Client: The target is a bacterial acyl-CoA thioesterase: MPLFSATYPIRFSDVDRAGILYYPRFLHYFHCCFEDFFDRGLGIPYNHLLDVERIGFPTVHMEVDYLAPLRFGDKVEITLGVEKLGTKSVTWMYTGTTSRENKPVQCVRAVLVTACLDMDSFKGRELPMKYRDLFNGFLVPDSHRTGFYKPVKG

The starting design is a 78-residue minibinder: GKIKITVEKDEDGNIKTLDILITTDDGLEISVYLKRTRYDSGKIHDRAIVDVYVKNGSVEDLDAMAAKLVEKAFDILN

Backbone model:
Amino acid sequence: MPLFSATYPIRFSDVDRAGILYYPRFLHYFHCCFEDFFDRGLGIPYNHLLDVERIGFPTVHMEVDYLAPLRFGDKVEITLGVEKLGTKSVTWMYTGTTSRENKPVQCVRAVLVTACLDMDSFKGRELPMKYRDLFNGFLVPDSHRTGFYKPVKG
Amino acid sequence: GKIKITVEKDEDGNIKTLDILITTDDGLEISVYLKRTRYDSGKIHDRAIVDVYVKNGSVEDLDAMAAKLVEKAFDILN
Repeated sequence: MPLFSATYPIRFSDVDRAGILYYPRFLHYFHCCFEDFFDRGLGIPYNHLLDVERIGFPTVHMEVDYLAPLRFGDKVEITLGVEKLGTKSVTWMYTGTTSRENKPVQCVRAVLVTACLDMDSFKGRELPMKYRDLFNGFLVPDSHRTGFYKPVKG
Repeated sequence: GKIKITVEKDEDGNIKTLDILITTDDGLEISVYLKRTRYDSGKIHDRAIVDVYVKNGSVEDLDAMAAKLVEKAFDILN
């Protein structure tokens, strides 16, 4: 199954004085990719999900590896897939790749877990079958799973 | 709310790990773990783990809160 991908230029507002992407700003790029996944990948505008269906996907767990720096002027290709479909949650896999000297460089790798939320009551709800079926089309193969998602208690 | 911060440093005094736990009065708990690995090549790999637990509170903008906490954690690390 193909994964969803989108490419974003590194914004000047997201870099430090040395022109290096401030790592927490990756969360913004992941969310942009998530919205684009609905709009372009599923053909369902993300605002329809929130405004009409009243379903939200807040992040309740994330694991992010920041592997290589990105600079102003770089582009990052973010690839999104589904690692696990739970009853009331979805585990997403993100990877970020840039091109350096015509070779791919992985700069970020992440696993994000979103709850499925009723936007009127703000309580967890079951993932509707419609979205379960759509998300199932983007399940990552077991050989590509990150293996990040386990609660770590120190 | 309450904030607990735990720091581990390497032999040179650089921060190696950072644990932040925020607990609010309405039962929201946010945990951030940051680990910085410095390789002999000069490369730096950072790993962040964020957990959000909601027990009895309403869900506010959890993504924004988590993002802000990660920003604060990296400010401490750098």

Where do they meet?

Consultant: All structures and outcomes here are computed predictions rather than measurements. The binder's fourth strand pairs with a target strand through backbone hydrogen bonds to Val60, Met62, Val64 and Tyr66. The binder's helix lies against target Tyr22, Tyr23, Pro24 and Leu27. Each mutant is compared with the template, meaning the best design so far.

Client: Binder Asp46, on the pairing strand, touches target Tyr23 and Tyr66. Does D46T make it bind better?

Consultant: No, predicted binding stays about the same, so the template is unchanged. Threonine keeps both contacts and the backbone hydrogen bond with target Tyr66, suggesting that the negative charge is dispensable.

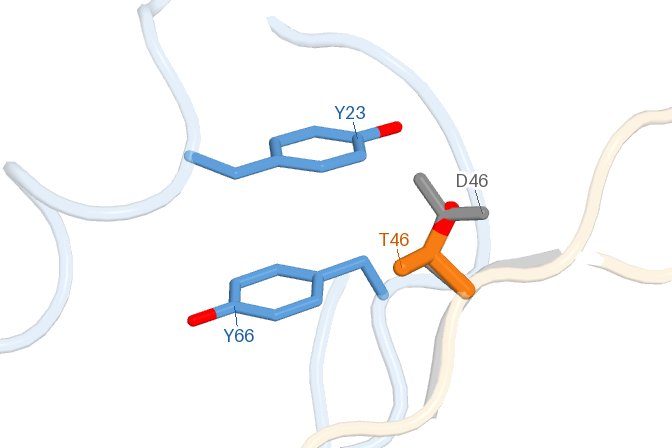
Binder substitution D46T, with the old side chain in gray, the new one in orange, and target Tyr23 and Tyr66 in blue. Here and below, any dashes link polar atoms that lie close in one sampled model; the text counts only contacts that most of the models share.

Client: Next door, binder Arg47 forms a salt bridge with target Glu63. Tighter or looser binding after R47E?

Consultant: Much looser in the prediction, so Arg47 stays. The mutant cannot be placed reliably on the target. Reversing the charge probably turns attraction to target Glu63 into repulsion.

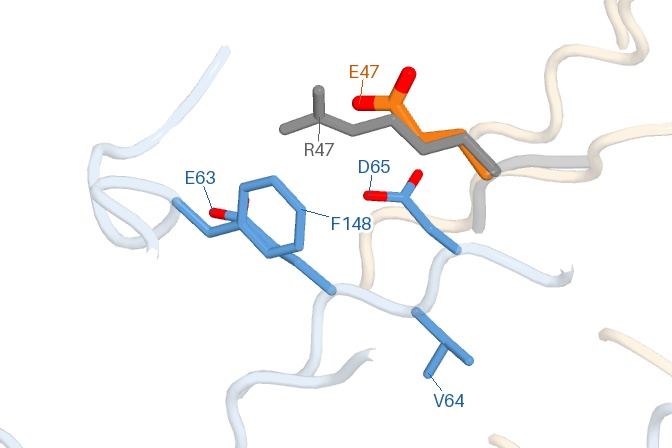
R47E laid onto the template's pose, near target Glu63, Asp65 and Phe148.

Client: Would R47L, an uncharged replacement for that salt-bridging arginine, make the binder better?

Consultant: Probably not; it is predicted to be far worse, and we keep arginine. Again, no dependable binding arrangement emerges. Leucine brings no charge repulsion, so losing the salt bridge is a likely problem for both mutants.

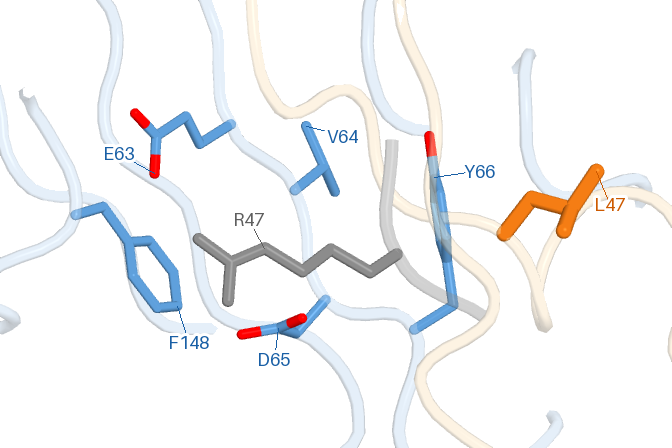
R47L laid onto the template's pose, near target Glu63, Asp65, Tyr66 and Phe148.

Client: Ser58, in a binder loop, has no lasting contact with the target. Does S58F make this binder stickier?

Consultant: Yes, it is predicted to be much stickier, and this becomes the template. Phe58 nestles among target Pro58, Val60, Ala115, Leu117 and Phe122, and its backbone hydrogen-bonds with that of Phe122. The ring seems to fill a hydrophobic pocket that small, polar serine leaves empty.

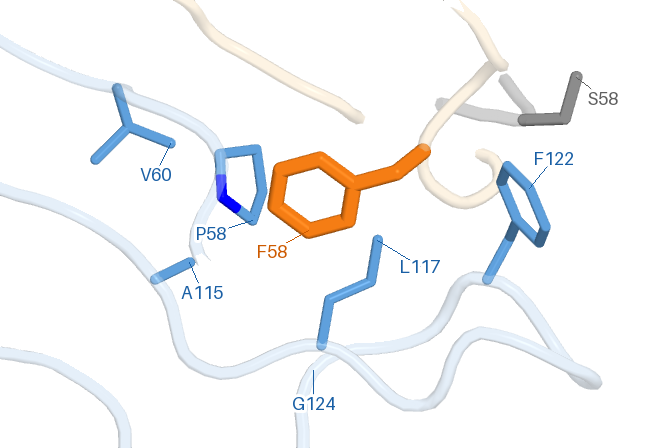
S58F among target Pro58, Val60, Ala115, Leu117 and Phe122.

Client: On the binder's strand, Val52 rests against target Val60. On its helix, Phe74 touches target Tyr23, Pro24 and Tyr66. What does V52T/F74I do to the interaction?

Consultant: It greatly loosens the modelled interaction, and neither substitution is kept. Thr52 retains the backbone pairing with target Val60 but loses the packing, while Ile74 no longer reaches target Tyr66. Either loss could matter, and this pair cannot separate them.

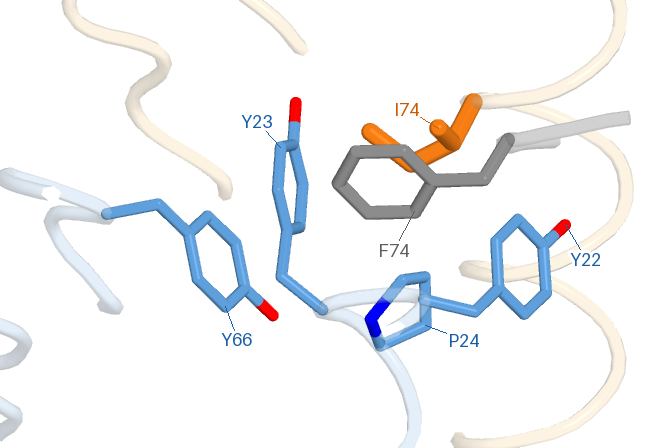
F74I beside target Tyr22, Tyr23, Pro24 and Tyr66.

Client: If we introduce F74M alone, replacing the ring that meets those same three target residues, should we expect improvement?

Consultant: No, expect a steep decline; the template stands. Met74 touches target Tyr23 and Pro24 but misses Tyr66. Methionine is hydrophobic too, so this aromatic patch apparently needs the breadth and rigidity of a ring.

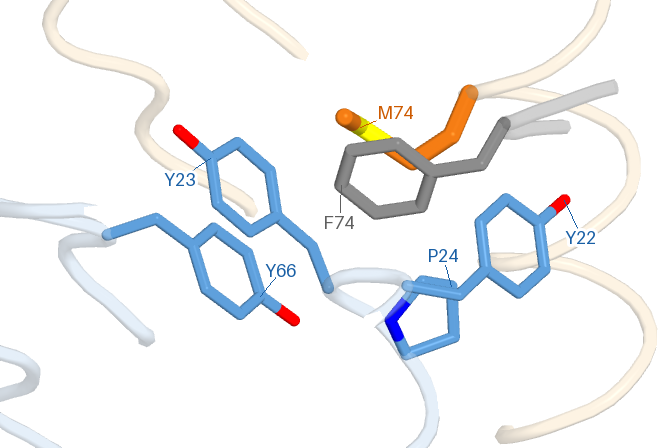
F74M beside target Tyr22, Tyr23, Pro24 and Tyr66.

Client: Does F74E, swapping that same ring for an acid, make it bind better?

Consultant: No, predicted binding is far worse, so Phe74 remains. Glu74 touches only target Tyr23, and farther away binder Phe58 loses target Val60 and Ala115. Besides removing the ring, this probably puts a charge where shedding its surrounding water is costly.

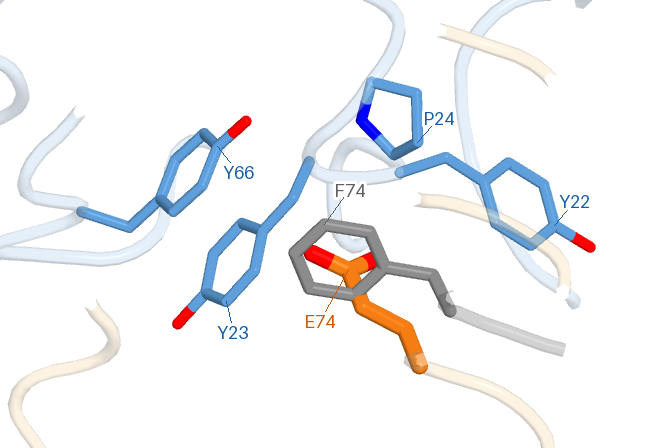
F74E beside target Tyr22, Tyr23, Pro24 and Tyr66.

Client: In the binder's helix, Asp63 hydrogen-bonds to the backbone of target Thr59, while Phe74 sits on the aromatic patch. Tighter or looser after D63Y/F74Q?

Consultant: Far looser, as computed, and we keep neither. The binder shifts position. Tyr63 hydrogen-bonds to the backbone of target Leu27 and His28 and leans on Leu27 and His31. Gln74 contacts only target Tyr23, bonding to its backbone, and binder Phe58 loses much of its pocket. Removing the ring at 74 could explain the decline, so the effect of D63Y itself is unknown.

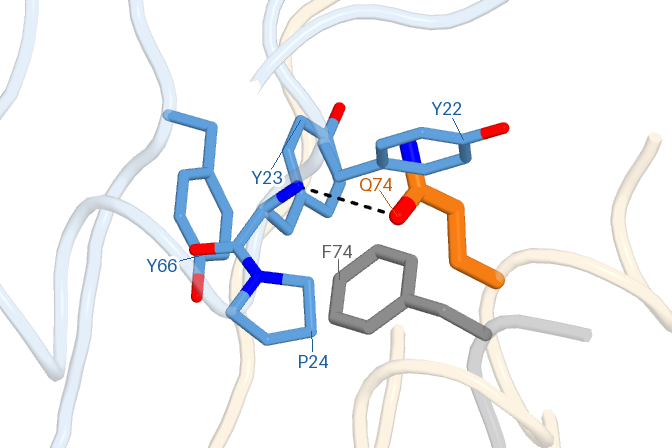
F74Q beside target Tyr22, Tyr23, Pro24 and Tyr66.

Client: Val50, on the binder's strand, touches target Met62 and pairs with its backbone. Would V50W make the binder better?

Consultant: Probably not; the prediction looks much worse, so valine stays. Trp50 keeps the pairing and spreads across target Thr59, Val60, His61 and Met62, but binder Phe58 stops packing against target Phe122. The bulky ring may disturb the neighboring fit, despite touching more of the target.

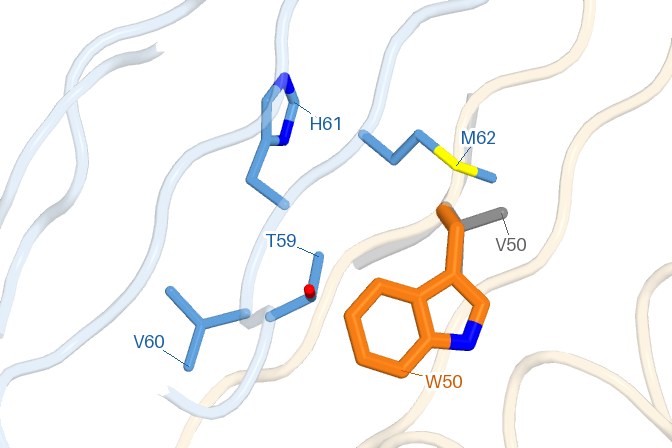
V50W alongside target Thr59, Val60, His61 and Met62.

Client: Ala66, in the binder's helix, makes no consistent target contact. Does A66I make it stickier?

Consultant: Yes, it is predicted to be stickier, and A66I joins S58F in the template. Ile66 reaches target Thr59, and binder Asp63 gains a hydrogen bond to that threonine. The larger side chain probably closes a gap between helix and target.

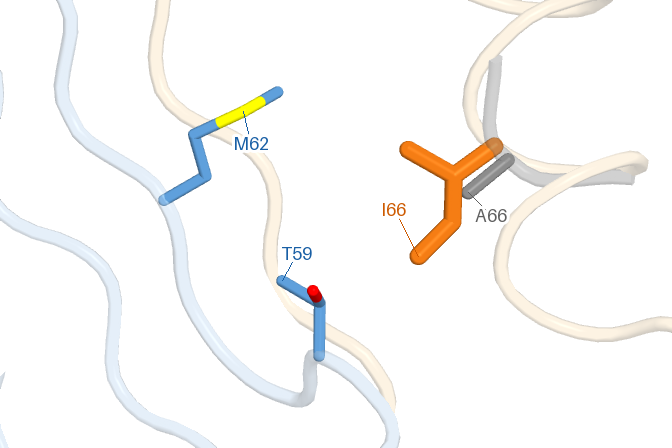
A66I near target Thr59 and Met62.

Client: Glu60, in the binder's loop, lies against target Phe122. What does E60A do to the interaction?

Consultant: Nothing notable; the modelled interaction holds, and the template keeps Glu60. Alanine still touches target Phe122, so the acidic group seems to contribute little.

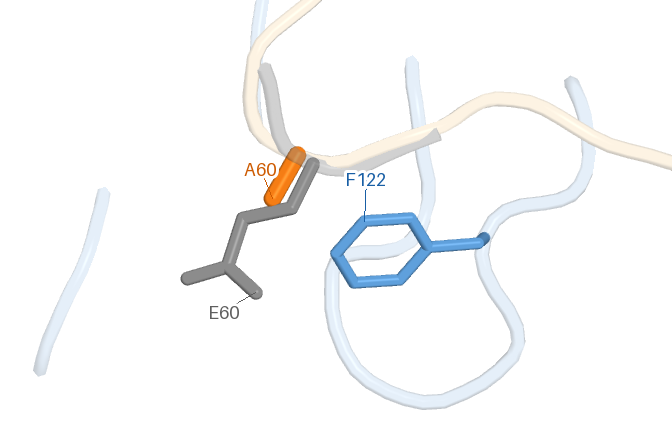
E60A next to target Phe122.

Client: Tyr33, on the binder's third strand, contacts target Lys153. Should we expect improvement from Y33F?

Consultant: No, expect no meaningful change, so Tyr33 stays. Phe33 has no persistent target contact, which suggests that the one with Lys153 is peripheral.

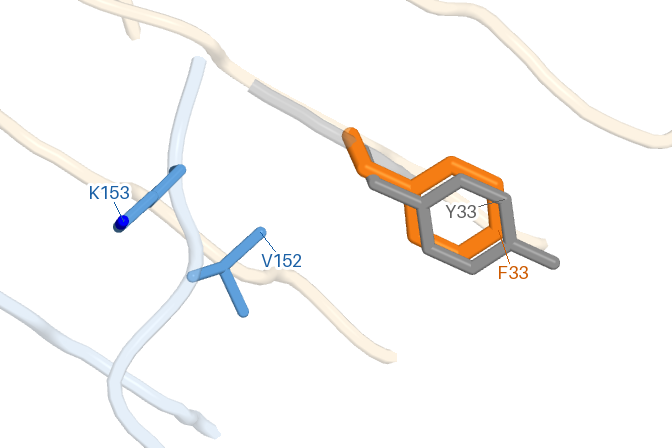
Y33F near target Val152 and Lys153.

Client: Binder Asp46 still sits against target Tyr23 and Tyr66. Does D46E improve binding?

Consultant: No, it is predicted to bind worse, and we keep aspartate. Glu46 has the same partners and backbone hydrogen bond, so the contacts don't explain the decline. Since threonine is tolerated, this spot may prefer a short side chain.

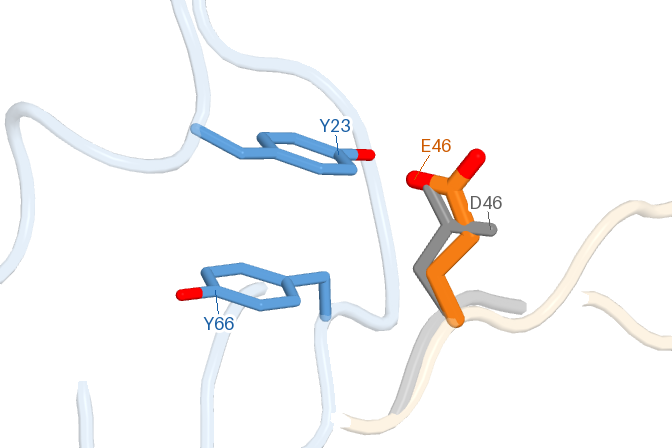
D46E beside target Tyr23 and Tyr66.

Client: In the binder's helix, Glu71 touches target Tyr22 and Pro24, and its backbone hydrogen-bonds to Tyr22. Binder Phe74 now touches both, plus target Tyr23 and Tyr66. Tighter or looser after E71D/F74M?

Consultant: Much looser, by prediction, so the template stands. Asp71 retains only target Pro24, and Met74 only Tyr23. Binder Val70 also loses target Leu27, and binder Asp75 loses its hydrogen bond to target Tyr22. F74M is very damaging alone, so we can't assign E71D a share.

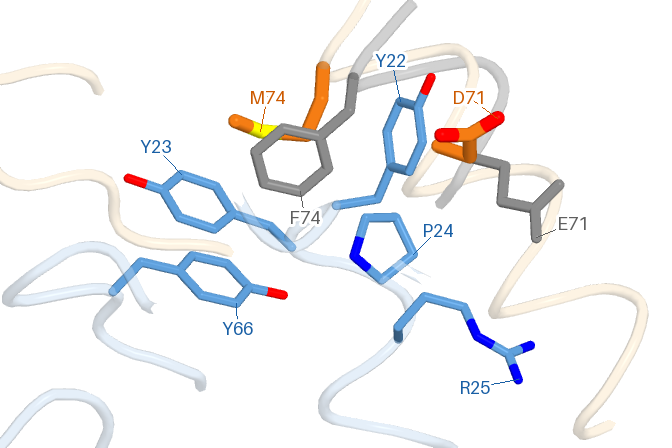
E71D/F74M with target Tyr22, Tyr23, Pro24, Arg25 and Tyr66.

Client: In the binder's loop, Asn56 has no regular target partner, while Phe58 occupies the hydrophobic pocket. Would N56E/F58Y make the binder better?

Consultant: Probably not; predicted binding looks about the same, and neither is adopted. Glu56 only grazes target Lys123. Tyr58 keeps most pocket contacts and the backbone bond with target Phe122, though it rests against Lys123 instead of Phe122. The pocket seems to accept either ring, although the two substitutions could offset each other.

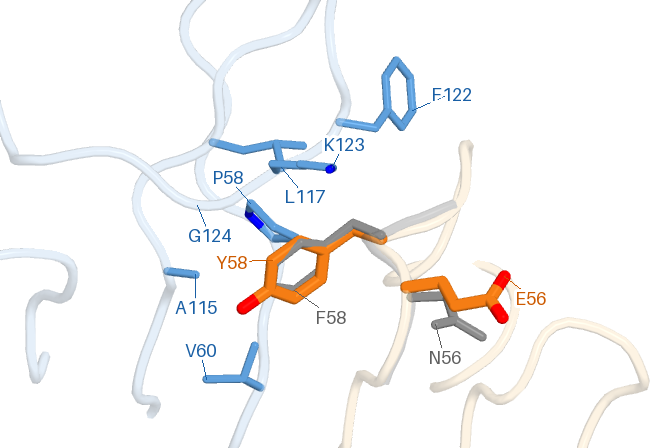
N56E/F58Y with target Pro58, Val60, Ala115, Leu117, Phe122 and Lys123.

Client: Lys43, on the binder's pairing strand, has no stable target contact, and Val59, in its loop, just brushes target Phe122. Does K43Y/V59P make it stickier?

Consultant: Yes, stickier in the prediction, and both enter the template. Tyr43 lies against target Leu67 and hydrogen-bonds to its backbone, while binder His45 trades its Leu67 contact for a hydrogen bond to target Asp65. Pro59 makes no sustained contact. Tyrosine may extend the interface and proline may stiffen the loop, but neither can be credited separately.

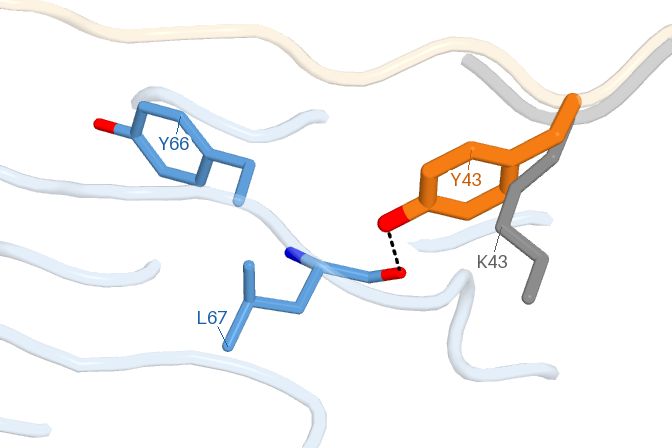
K43Y near target Tyr66 and Leu67.

Client: Which design is best overall?

Consultant: The one carrying K43Y/S58F/V59P/A66I, which is predicted to bind far better than the start and has a confidently modelled interface. Its sequence is: GKIKITVEKDEDGNIKTLDILITTDDGLEISVYLKRTRYDSGYIHDRAIVDVYVKNGFPEDLDAMIAKLVEKAFDILN

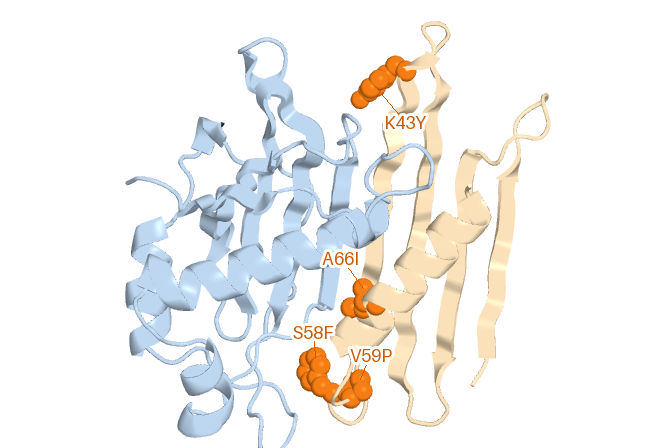
The final complex, with the target in pale blue, the binder in pale orange, and the K43Y/S58F/V59P/A66I side chains as orange spheres.

Client: So what does this target want from a binder?

Consultant: The predictions favor a strand paired along target Val60 to Tyr66, supported by two aromatic anchors. Binder Phe58 fills the pocket around target Val60, Ala115 and Leu117, where tyrosine may also serve. Binder Phe74 covers target Tyr23, Pro24 and Tyr66.

On the binder's strand, they favor a positive Arg47 facing target Glu63 and Asp65, a short side chain at 46 and a compact valine at 50. On its helix, they favor isoleucine at 66, against target Thr59. Binder Tyr43 and Pro59 are favored as a pair, while its positions 33 and 60 seem tolerant.

The changes to avoid in the binder, according to the predictions, are neutralizing or reversing the charge at 47, giving up the ring at 74, lengthening the acid at 46 and putting something as bulky as tryptophan at 50.